The target is a Knr4/Smi1-like domain-containing protein from Helicobacter.

Target sequence: MKLPKDFEDYCEAYGNFNENGLEIFGTLKSQATDKLPAFQAATKLYSQHYDLEENEIVIYYDDYLNAVVVLNEEGEMFNVDLEDRQKIATSFKEWFLTKCEEFEIKEIKEF

Its binding site is a largely nonpolar helical surface bordered by loops and strands that carry charged and polar groups. The binder is a 65-residue miniprotein with two helices.

Starting binder: NLQYLPLDPEAERIFEEMFEEAEREYEEFKREVEEKGAKGPDKRLPNFYKDMIKRVIRDYDETFQ

Structure prediction before any mutation:
Amino acid sequence: MKLPKDFEDYCEAYGNFNENGLEIFGTLKSQATDKLPAFQAATKLYSQHYDLEENEIVIYYDDYLNAVVVLNEEGEMFNVDLEDRQKIATSFKEWFLTKCEEFEIKEIKEF
Amino acid sequence: NLQYLPLDPEAERIFEEMFEEAEREYEEFKREVEEKGAKGPDKRLPNFYKDMIKRVIRDYDETFQ
Repeated sequence: MKLPKDFEDYCEAYGNFNENGLEIFGTLKSQATDKLPAFQAATKLYSQHYDLEENEIVIYYDDYLNAVVVLNEEGEMFNVDLEDRQKIATSFKEWFLTKCEEFEIKEIKEF
Repeated sequence: NLQYLPLDPEAERIFEEMFEEAEREYEEFKREVEEKGAKGPDKRLPNFYKDMIKRVIRDYDETFQ
């Protein structure tokens, strides 16, 4: 799977974002390139119980909805719970900025 | 492309060990839920599993900081 450019930029800027209760699976905080990224680990583990498509990665778990949030090759994002899936954004950057407002994140790196 | 090759084999082994232990814990929890006769979609299984996954990923990430 080829990652959308904005998600790659996020990983480069943050590694693995975890602030103010908002945890978004990226690479790792160390930004090591020879270690399994957090988003790959999350995708492997959550795919055992959520119905994910082959071109999707898990980048977030929404505790209020009990759903994984996935990103596909086209940059589209979906909430996937045990019953349904719903498109929630047309790009990772759109989704990320919305979540940062929701969680009151004060400093946002440009990417 | 975030394909990491070659990957650190010790890091991969550590992750696999953490995951295998977590899977054993999940299988025990799943068995207990089934013994209680849970039917249909059971939110307790997803909640347990998601908490376990978050813990495994955090512990793995911290190992390399």

All structures and binding outcomes here are computed, not measured. Each variant is built on the running best and compared with it. Mutated residues belong to the binder, and their contact partners to the target.

## Variant 1: p.Ile53Arg

Ile53, in helix 2, rests against target Leu45 and Tyr46. In the event of this mutation, affinity will probably decrease. No reliable pose emerges, plausibly because a long, charged side chain suits this nonpolar patch poorly. The start remains the running best.

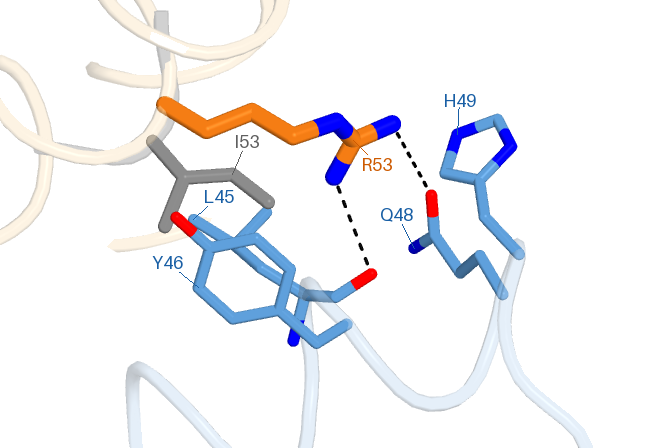
Binder p.Ile53Arg near target Leu45 and Tyr46, with the old side chain gray, the new one orange and target residues blue. Each close-up shows one of several predicted models, with close polar atoms joined by dashes; the text follows the consensus of the predictions, so the two can differ.

## Variant 2: p.Leu7Ala/p.Arg58Gln

Leu7, in the N-terminal loop, touches target Lys35, while Arg58 in helix 2 forms a salt bridge with target Glu23. Note on this pair: predicted binding goes down, and neither mutation is kept. The pose is uncertain; lost bulk, lost charge or both could be responsible.

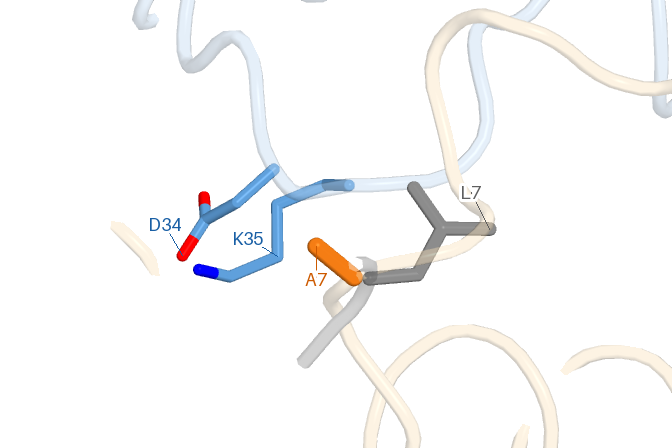
p.Leu7Ala, overlaid on the earlier pose, near target Asp34 and Lys35.

## Variant 3: p.Phe19Lys

Phe19, in helix 1, lies against target Leu45 and Gln48. According to the structural model, lysine here greatly increases binding, giving a new running best. Lys19 keeps both contacts, and its hydrocarbon stem and charged tip may suit a partly exposed position better than a ring. Elsewhere, binder Glu23 gains a hydrogen bond to target His49, although binder Lys54 loses its salt bridge to target Asp63.

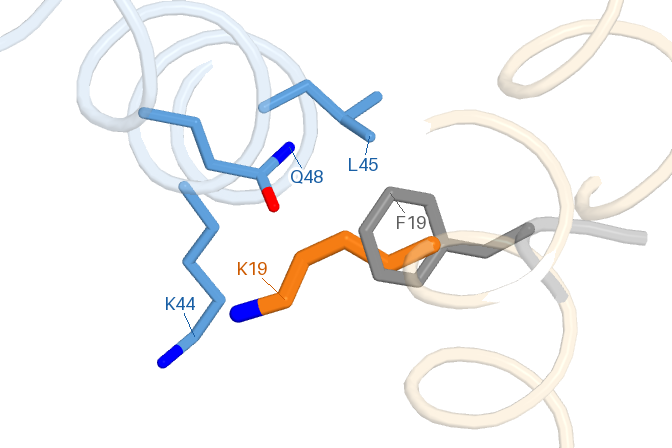
p.Phe19Lys beside target Lys44, Leu45 and Gln48.

## Variant 4: p.Leu7Tyr/p.Asp42Arg

Leu7 now touches target Lys35 and Leu36; Asp42, in helix 2, has no stable partner. When you put both mutations into the binder, predicted affinity falls sharply, so the pair is dropped. With no dependable pose, contacts cannot show which is responsible.

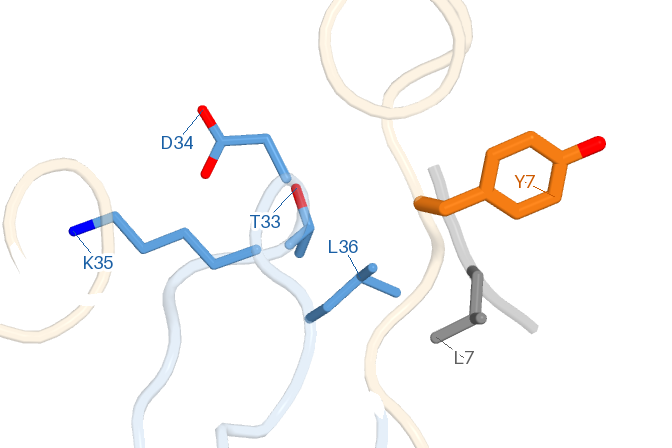
p.Leu7Tyr near target Asp34, Lys35 and Leu36.

## Variant 5: p.Tyr4Val/p.Tyr26Arg

Loop residue Tyr4 grazes target Leu3, and Tyr26 in helix 1 meets target His49. With these mutations, affinity will probably decrease greatly, and neither is retained. Val4 reaches target Met1 and Phe39. Arg26 still meets His49, but binder Glu23 loses its hydrogen bond to that histidine, suggesting a poorer fit there.

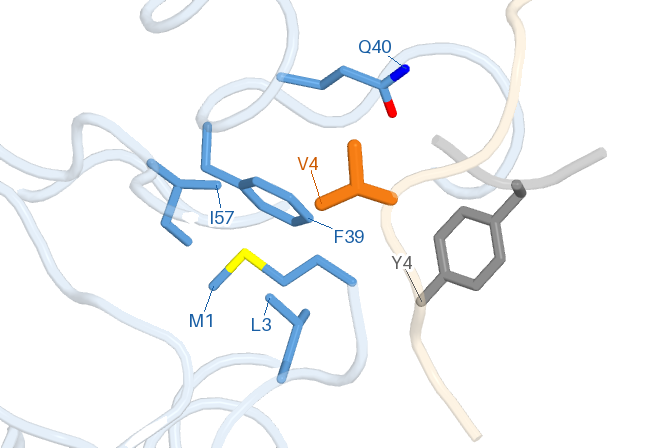
p.Tyr4Val near target Met1, Leu3 and Phe39, with the old binder overlaid on the new pose.

## Variant 6: p.Tyr49Asn/p.Asp61Leu

In helix 2, Tyr49 hydrogen-bonds to the backbone of target Leu45 and nestles among Tyr46, His49 and Tyr50. Binder Asp61 hydrogen-bonds to target Lys29 and Ser30. Note on this pair: modelled binding goes down steeply, and the running best stands. Asn49 retains only His49, while Leu61 touches target Ala38. Reduced aromatic packing and lost hydrogen bonds may both contribute.

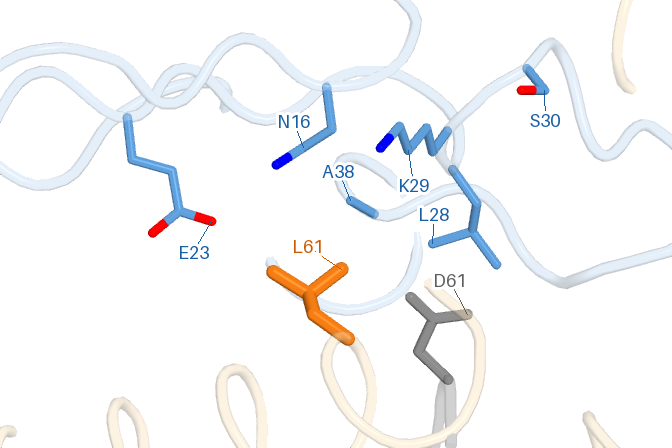
p.Asp61Leu near target Lys29, Ser30 and Ala38.

## Variant 7: p.Asn1Asp/p.Tyr60Leu

Terminal Asn1 has no lasting contact. Tyr60, in helix 2, lies against target Leu28, Lys35 and Leu36, hydrogen-bonding to the Leu36 backbone. According to the model, the pair greatly decreases binding, so it is discarded. Asp1 pairs with target Lys2, but Leu60 only brushes Leu36 and Ala41. A terminal salt bridge probably cannot make up for tyrosine's ring and hydroxyl.

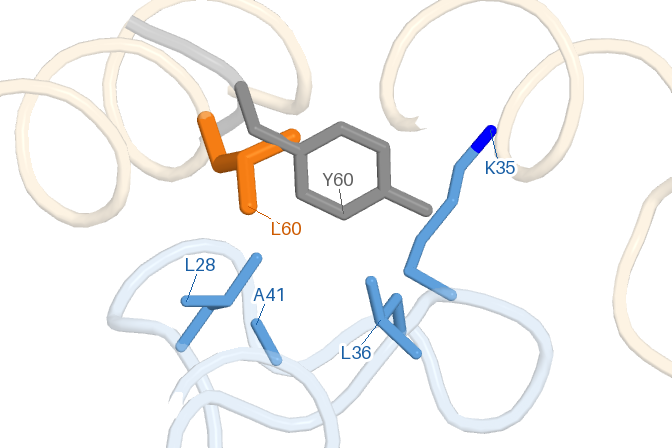
p.Tyr60Leu among target Leu28, Lys35, Leu36 and Ala41.

## Variant 8: p.Asn1Leu/p.Leu7Met

In the N-terminal loop, Asn1 is unengaged and Leu7 meets target Lys35 and Leu36. When you introduce these mutations, computed affinity falls, and neither carries forward. Leu1 skims target Glu8 and Met7 keeps both partners, so the contacts leave the decline unexplained.

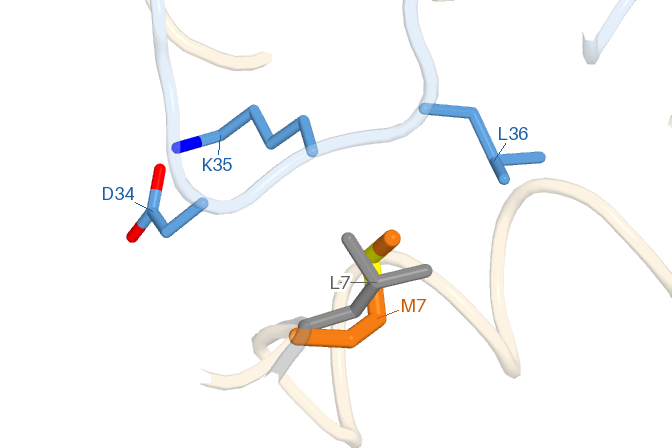
p.Leu7Met beside target Lys35 and Leu36.

## Variant 9: p.Asp8Trp/p.Phe64Arg

Loop residue Asp8 makes a salt bridge with target Lys35 and, despite their like charges, a backbone hydrogen bond with target Asp34. Phe64, near the binder's C-terminus, also touches Lys35. In the event of both mutations, affinity will probably decrease sharply; both are dropped. Trp8 scarcely reaches Lys35, Arg64 has no settled partner and the binder shifts, suggesting that contacts around Lys35 help position it.

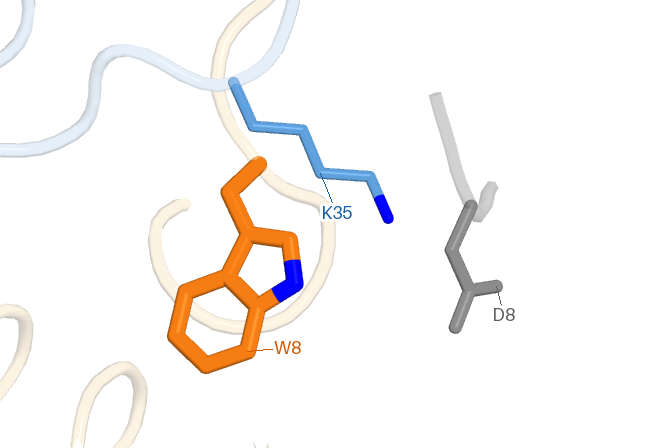
p.Asp8Trp near target Lys35, with the old binder overlaid on the new pose.

## Variant 10: p.Asp42Arg

Asp42 sits early in helix 2 without a regular target partner. Note on this mutation: predicted binding goes down greatly, and it is not kept. No trustworthy pose results. Arginine alone could therefore account for variant 4, perhaps by disturbing the start of the helix in this sequence, since negative charge often stabilizes such positions.

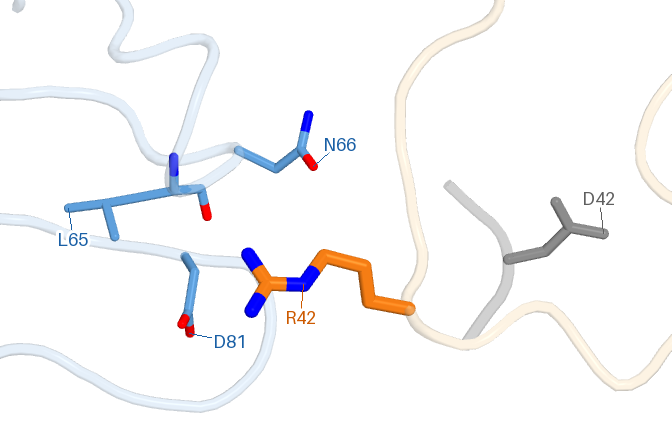
p.Asp42Arg, overlaid on the earlier pose, near target Leu65, Asn66 and Asp81.

## Variant 11: p.Tyr4Phe/p.Tyr60Phe

Tyr4 brushes target Leu3, while Tyr60 touches target Leu28 and Lys35 and bonds to the Leu36 backbone. According to the model, removing both hydroxyls greatly decreases binding, so the tyrosines stay. Phe4 gains target Phe39, Gln40 and Ile57, but Phe60 keeps only its packing against Leu36. The missing hydrogen bond is a plausible cause, though untested alone.

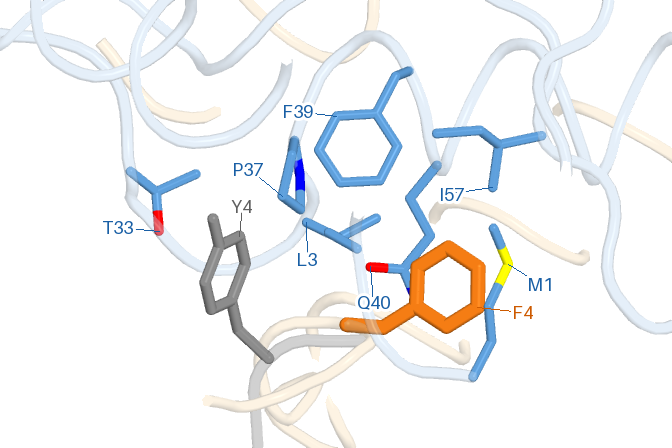
p.Tyr4Phe near target Phe39, Gln40 and Ile57.

## Variant 12: p.Leu7Tyr/p.Ile53Val

Leu7 contacts target Lys35 and Leu36, and Ile53 contacts target Leu45 and Tyr46. When you put this pair into the binder, predicted affinity rises, and both join the running best. Tyr7 adds target Pro37, while Val53 keeps its partners. Binder Tyr49 gains a hydrogen bond to target Gln48. Broader loop contact or a closer-seated helix could explain the gain.

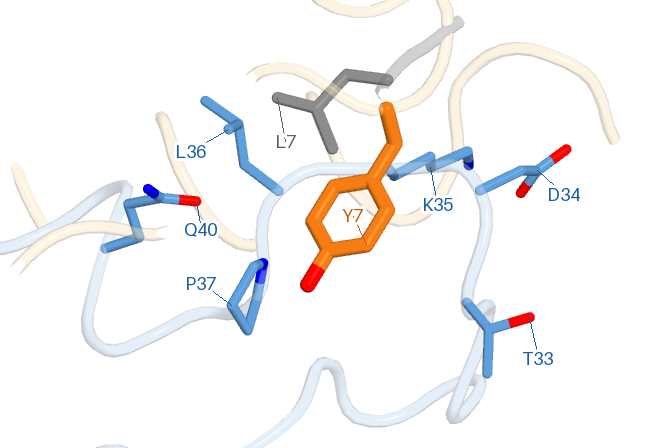
p.Leu7Tyr beside target Lys35, Leu36 and Pro37.

## Variant 13: p.Lys54Arg

Lys54, in helix 2, forms a salt bridge with target Glu23. In the event of this mutation, affinity will probably stay put, so lysine remains. Arg54 bridges to target Asp63 as well, but the cost of shedding water may offset the added attraction.

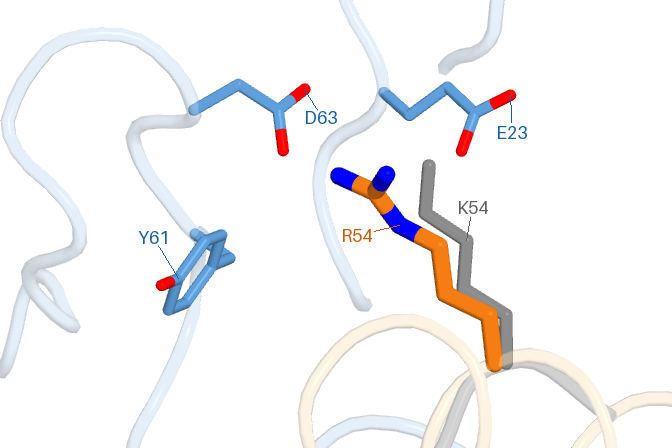
p.Lys54Arg near target Glu23, Tyr61 and Asp63.

## Variant 14: p.Phe15Val/p.Asp61Leu

Phe15, in helix 1, covers target Leu36, Ala41, Lys44 and Leu45; Asp61 hydrogen-bonds to target Lys29, Ser30 and Lys35. Note on these mutations: expected binding goes down sharply, and both are discarded. The binder cannot be placed reliably. Valine may underfill the nonpolar patch, and leucine's side chain cannot hydrogen-bond.

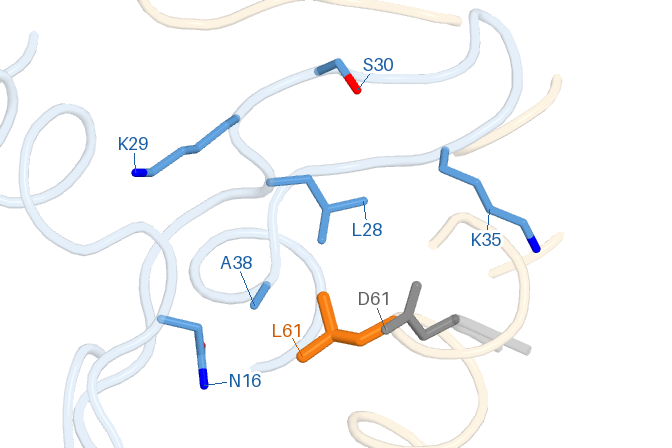
p.Asp61Leu near target Lys29, Ser30 and Lys35.

## Variant 15: p.Asp42Arg/p.Pro46Gln

Asp42 lacks a stable partner, and Pro46, a turn along helix 2, touches target Asn66. According to the structural model, the pair increases binding, making this the running best. Arg42 forms a salt bridge with target Glu83, Gln46 hydrogen-bonds to target Tyr50 and the Asn66 backbone, and both touch Leu82. Replacing proline may let arginine settle as it could not in variant 10, although binder positions 7 and 53 also differ now.

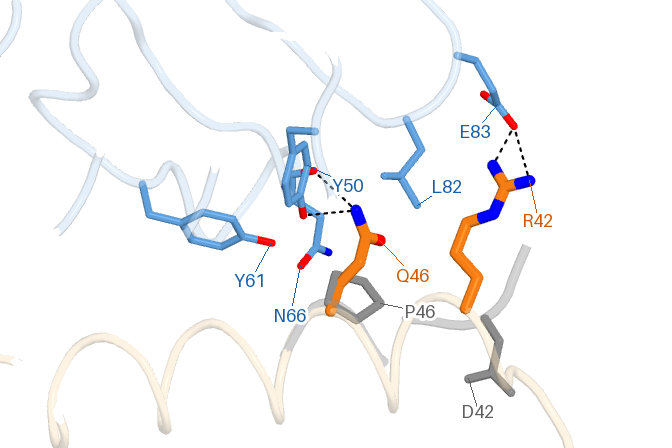
p.Asp42Arg/p.Pro46Gln among target Tyr50, Asn66, Leu82 and Glu83.

## Variant 16: p.Leu2Val/p.Asp61Asn

Loop residue Leu2 leans on target Phe39, and Asp61 bonds to target Lys29, Ser30 and Lys35. When you make both mutations, modelled affinity falls, so neither is kept. Val2 meets target Leu3 instead, and Asn61 retains only Leu28. The hydrogen-bond network may need a carboxylate, though losing Phe39 could also matter.

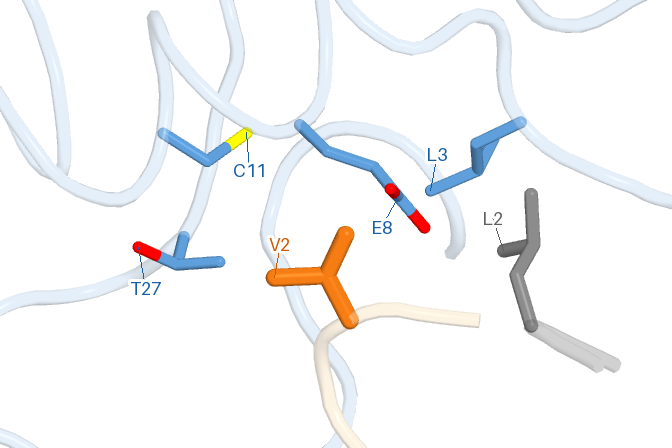
p.Leu2Val near target Leu3, with the old binder overlaid on the new pose.

## Variant 17: p.Tyr7His/p.Lys50Leu

Tyr7 spans target Asp34 through Pro37. Lys50, in helix 2, lies along target Tyr61 and pairs with Asp63. With these mutations, affinity will probably decrease greatly; the running best stands. His7 makes only a backbone hydrogen bond with Asp34. Leu50 keeps Tyr61 without the salt bridge, and binder Gln46 loses its hydrogen bonds. Either site could contribute.

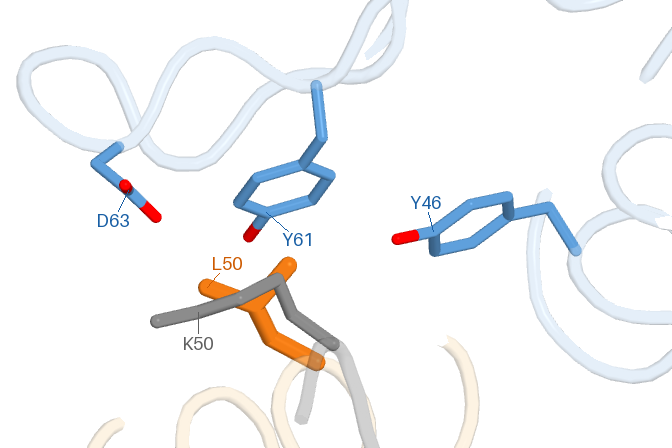
p.Lys50Leu near target Tyr46, Tyr61 and Asp63.

## Variant 18: p.Glu23Asp/p.Gln65Arg

Binder Glu23, in helix 1, hydrogen-bonds to target Gln48 and His49, while terminal Gln65 grazes target Ser30. Note on this pair: predicted binding stays put, and it is not adopted. Asp23 keeps the Gln48 bond and Arg65 remains peripheral, suggesting that the His49 bond is dispensable here.

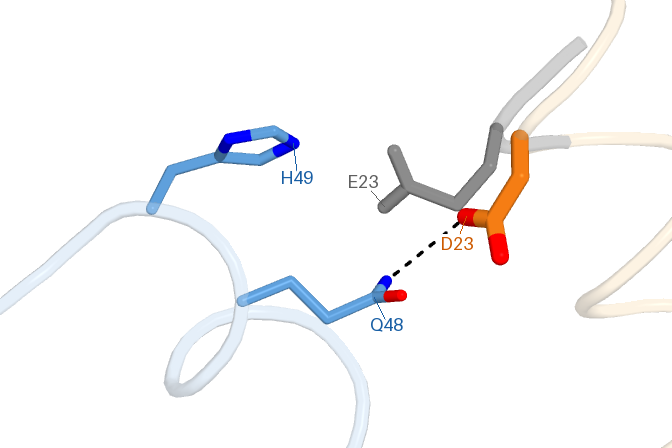
p.Glu23Asp beside target Gln48 and His49.

## Variant 19: p.Tyr7Ile

Tyr7 lies along the target loop from Asp34 to Pro37. According to the model, isoleucine leaves binding essentially unaffected, so tyrosine stays. Ile7 touches only Lys35, implying that the ring's wider reach adds little.

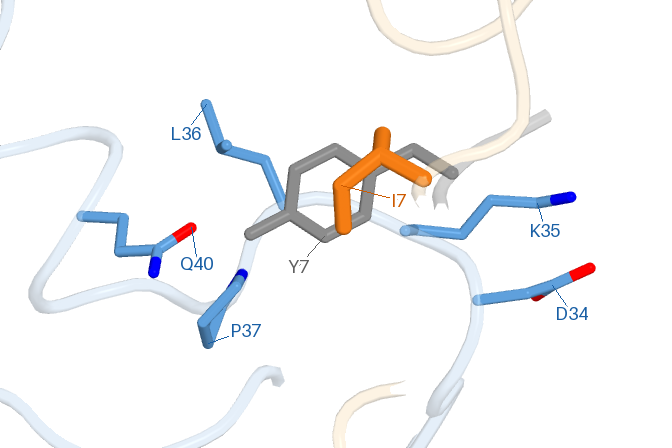
p.Tyr7Ile near target Asp34, Lys35, Leu36 and Pro37.

## What this target wants

The best design overall is variant 15, carrying p.Leu7Tyr/p.Phe19Lys/p.Asp42Arg/p.Pro46Gln/p.Ile53Val. It is predicted to bind far better than the start, through a confidently modelled interface.

Final binder: NLQYLPYDPEAERIFEEMKEEAEREYEEFKREVEEKGAKGPRKRLQNFYKDMVKRVIRDYDETFQ

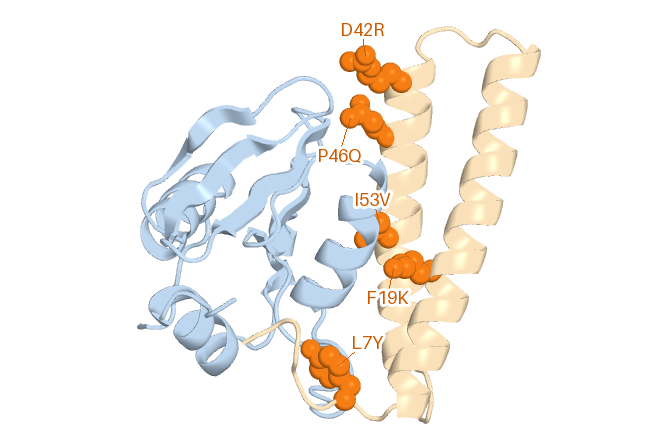
The final complex, with the target pale blue, the binder pale orange and side chains that differ from the start as orange spheres.

The predictions favor a nonpolar and aromatic core, with binder Phe15, Tyr49, Val53 and Ile57 covering the target helix around Ala41, Leu45 and Tyr46. Beside it, lysine in place of phenylalanine at binder position 19 gives the clearest single gain.

Around that core, they favor specific polar partners. Binder Asp8, Tyr60 and Asp61 hydrogen-bond to the target loop from Lys29 to Leu36, binder Lys50 and Lys54 meet target acids, and binder Arg42 with Gln46 extends the interface to target Asn66 and Glu83. Binder position 7 accepts tyrosine or isoleucine, and position 54 lysine or arginine.

In the binder, the predictions disfavor arginine at 53, and at 42 in the variants that retain Pro46. They also argue against shrinking the interface aromatics or removing the Tyr60 hydroxyl or the charges at 8, 50 and 61, although that evidence comes from paired mutations.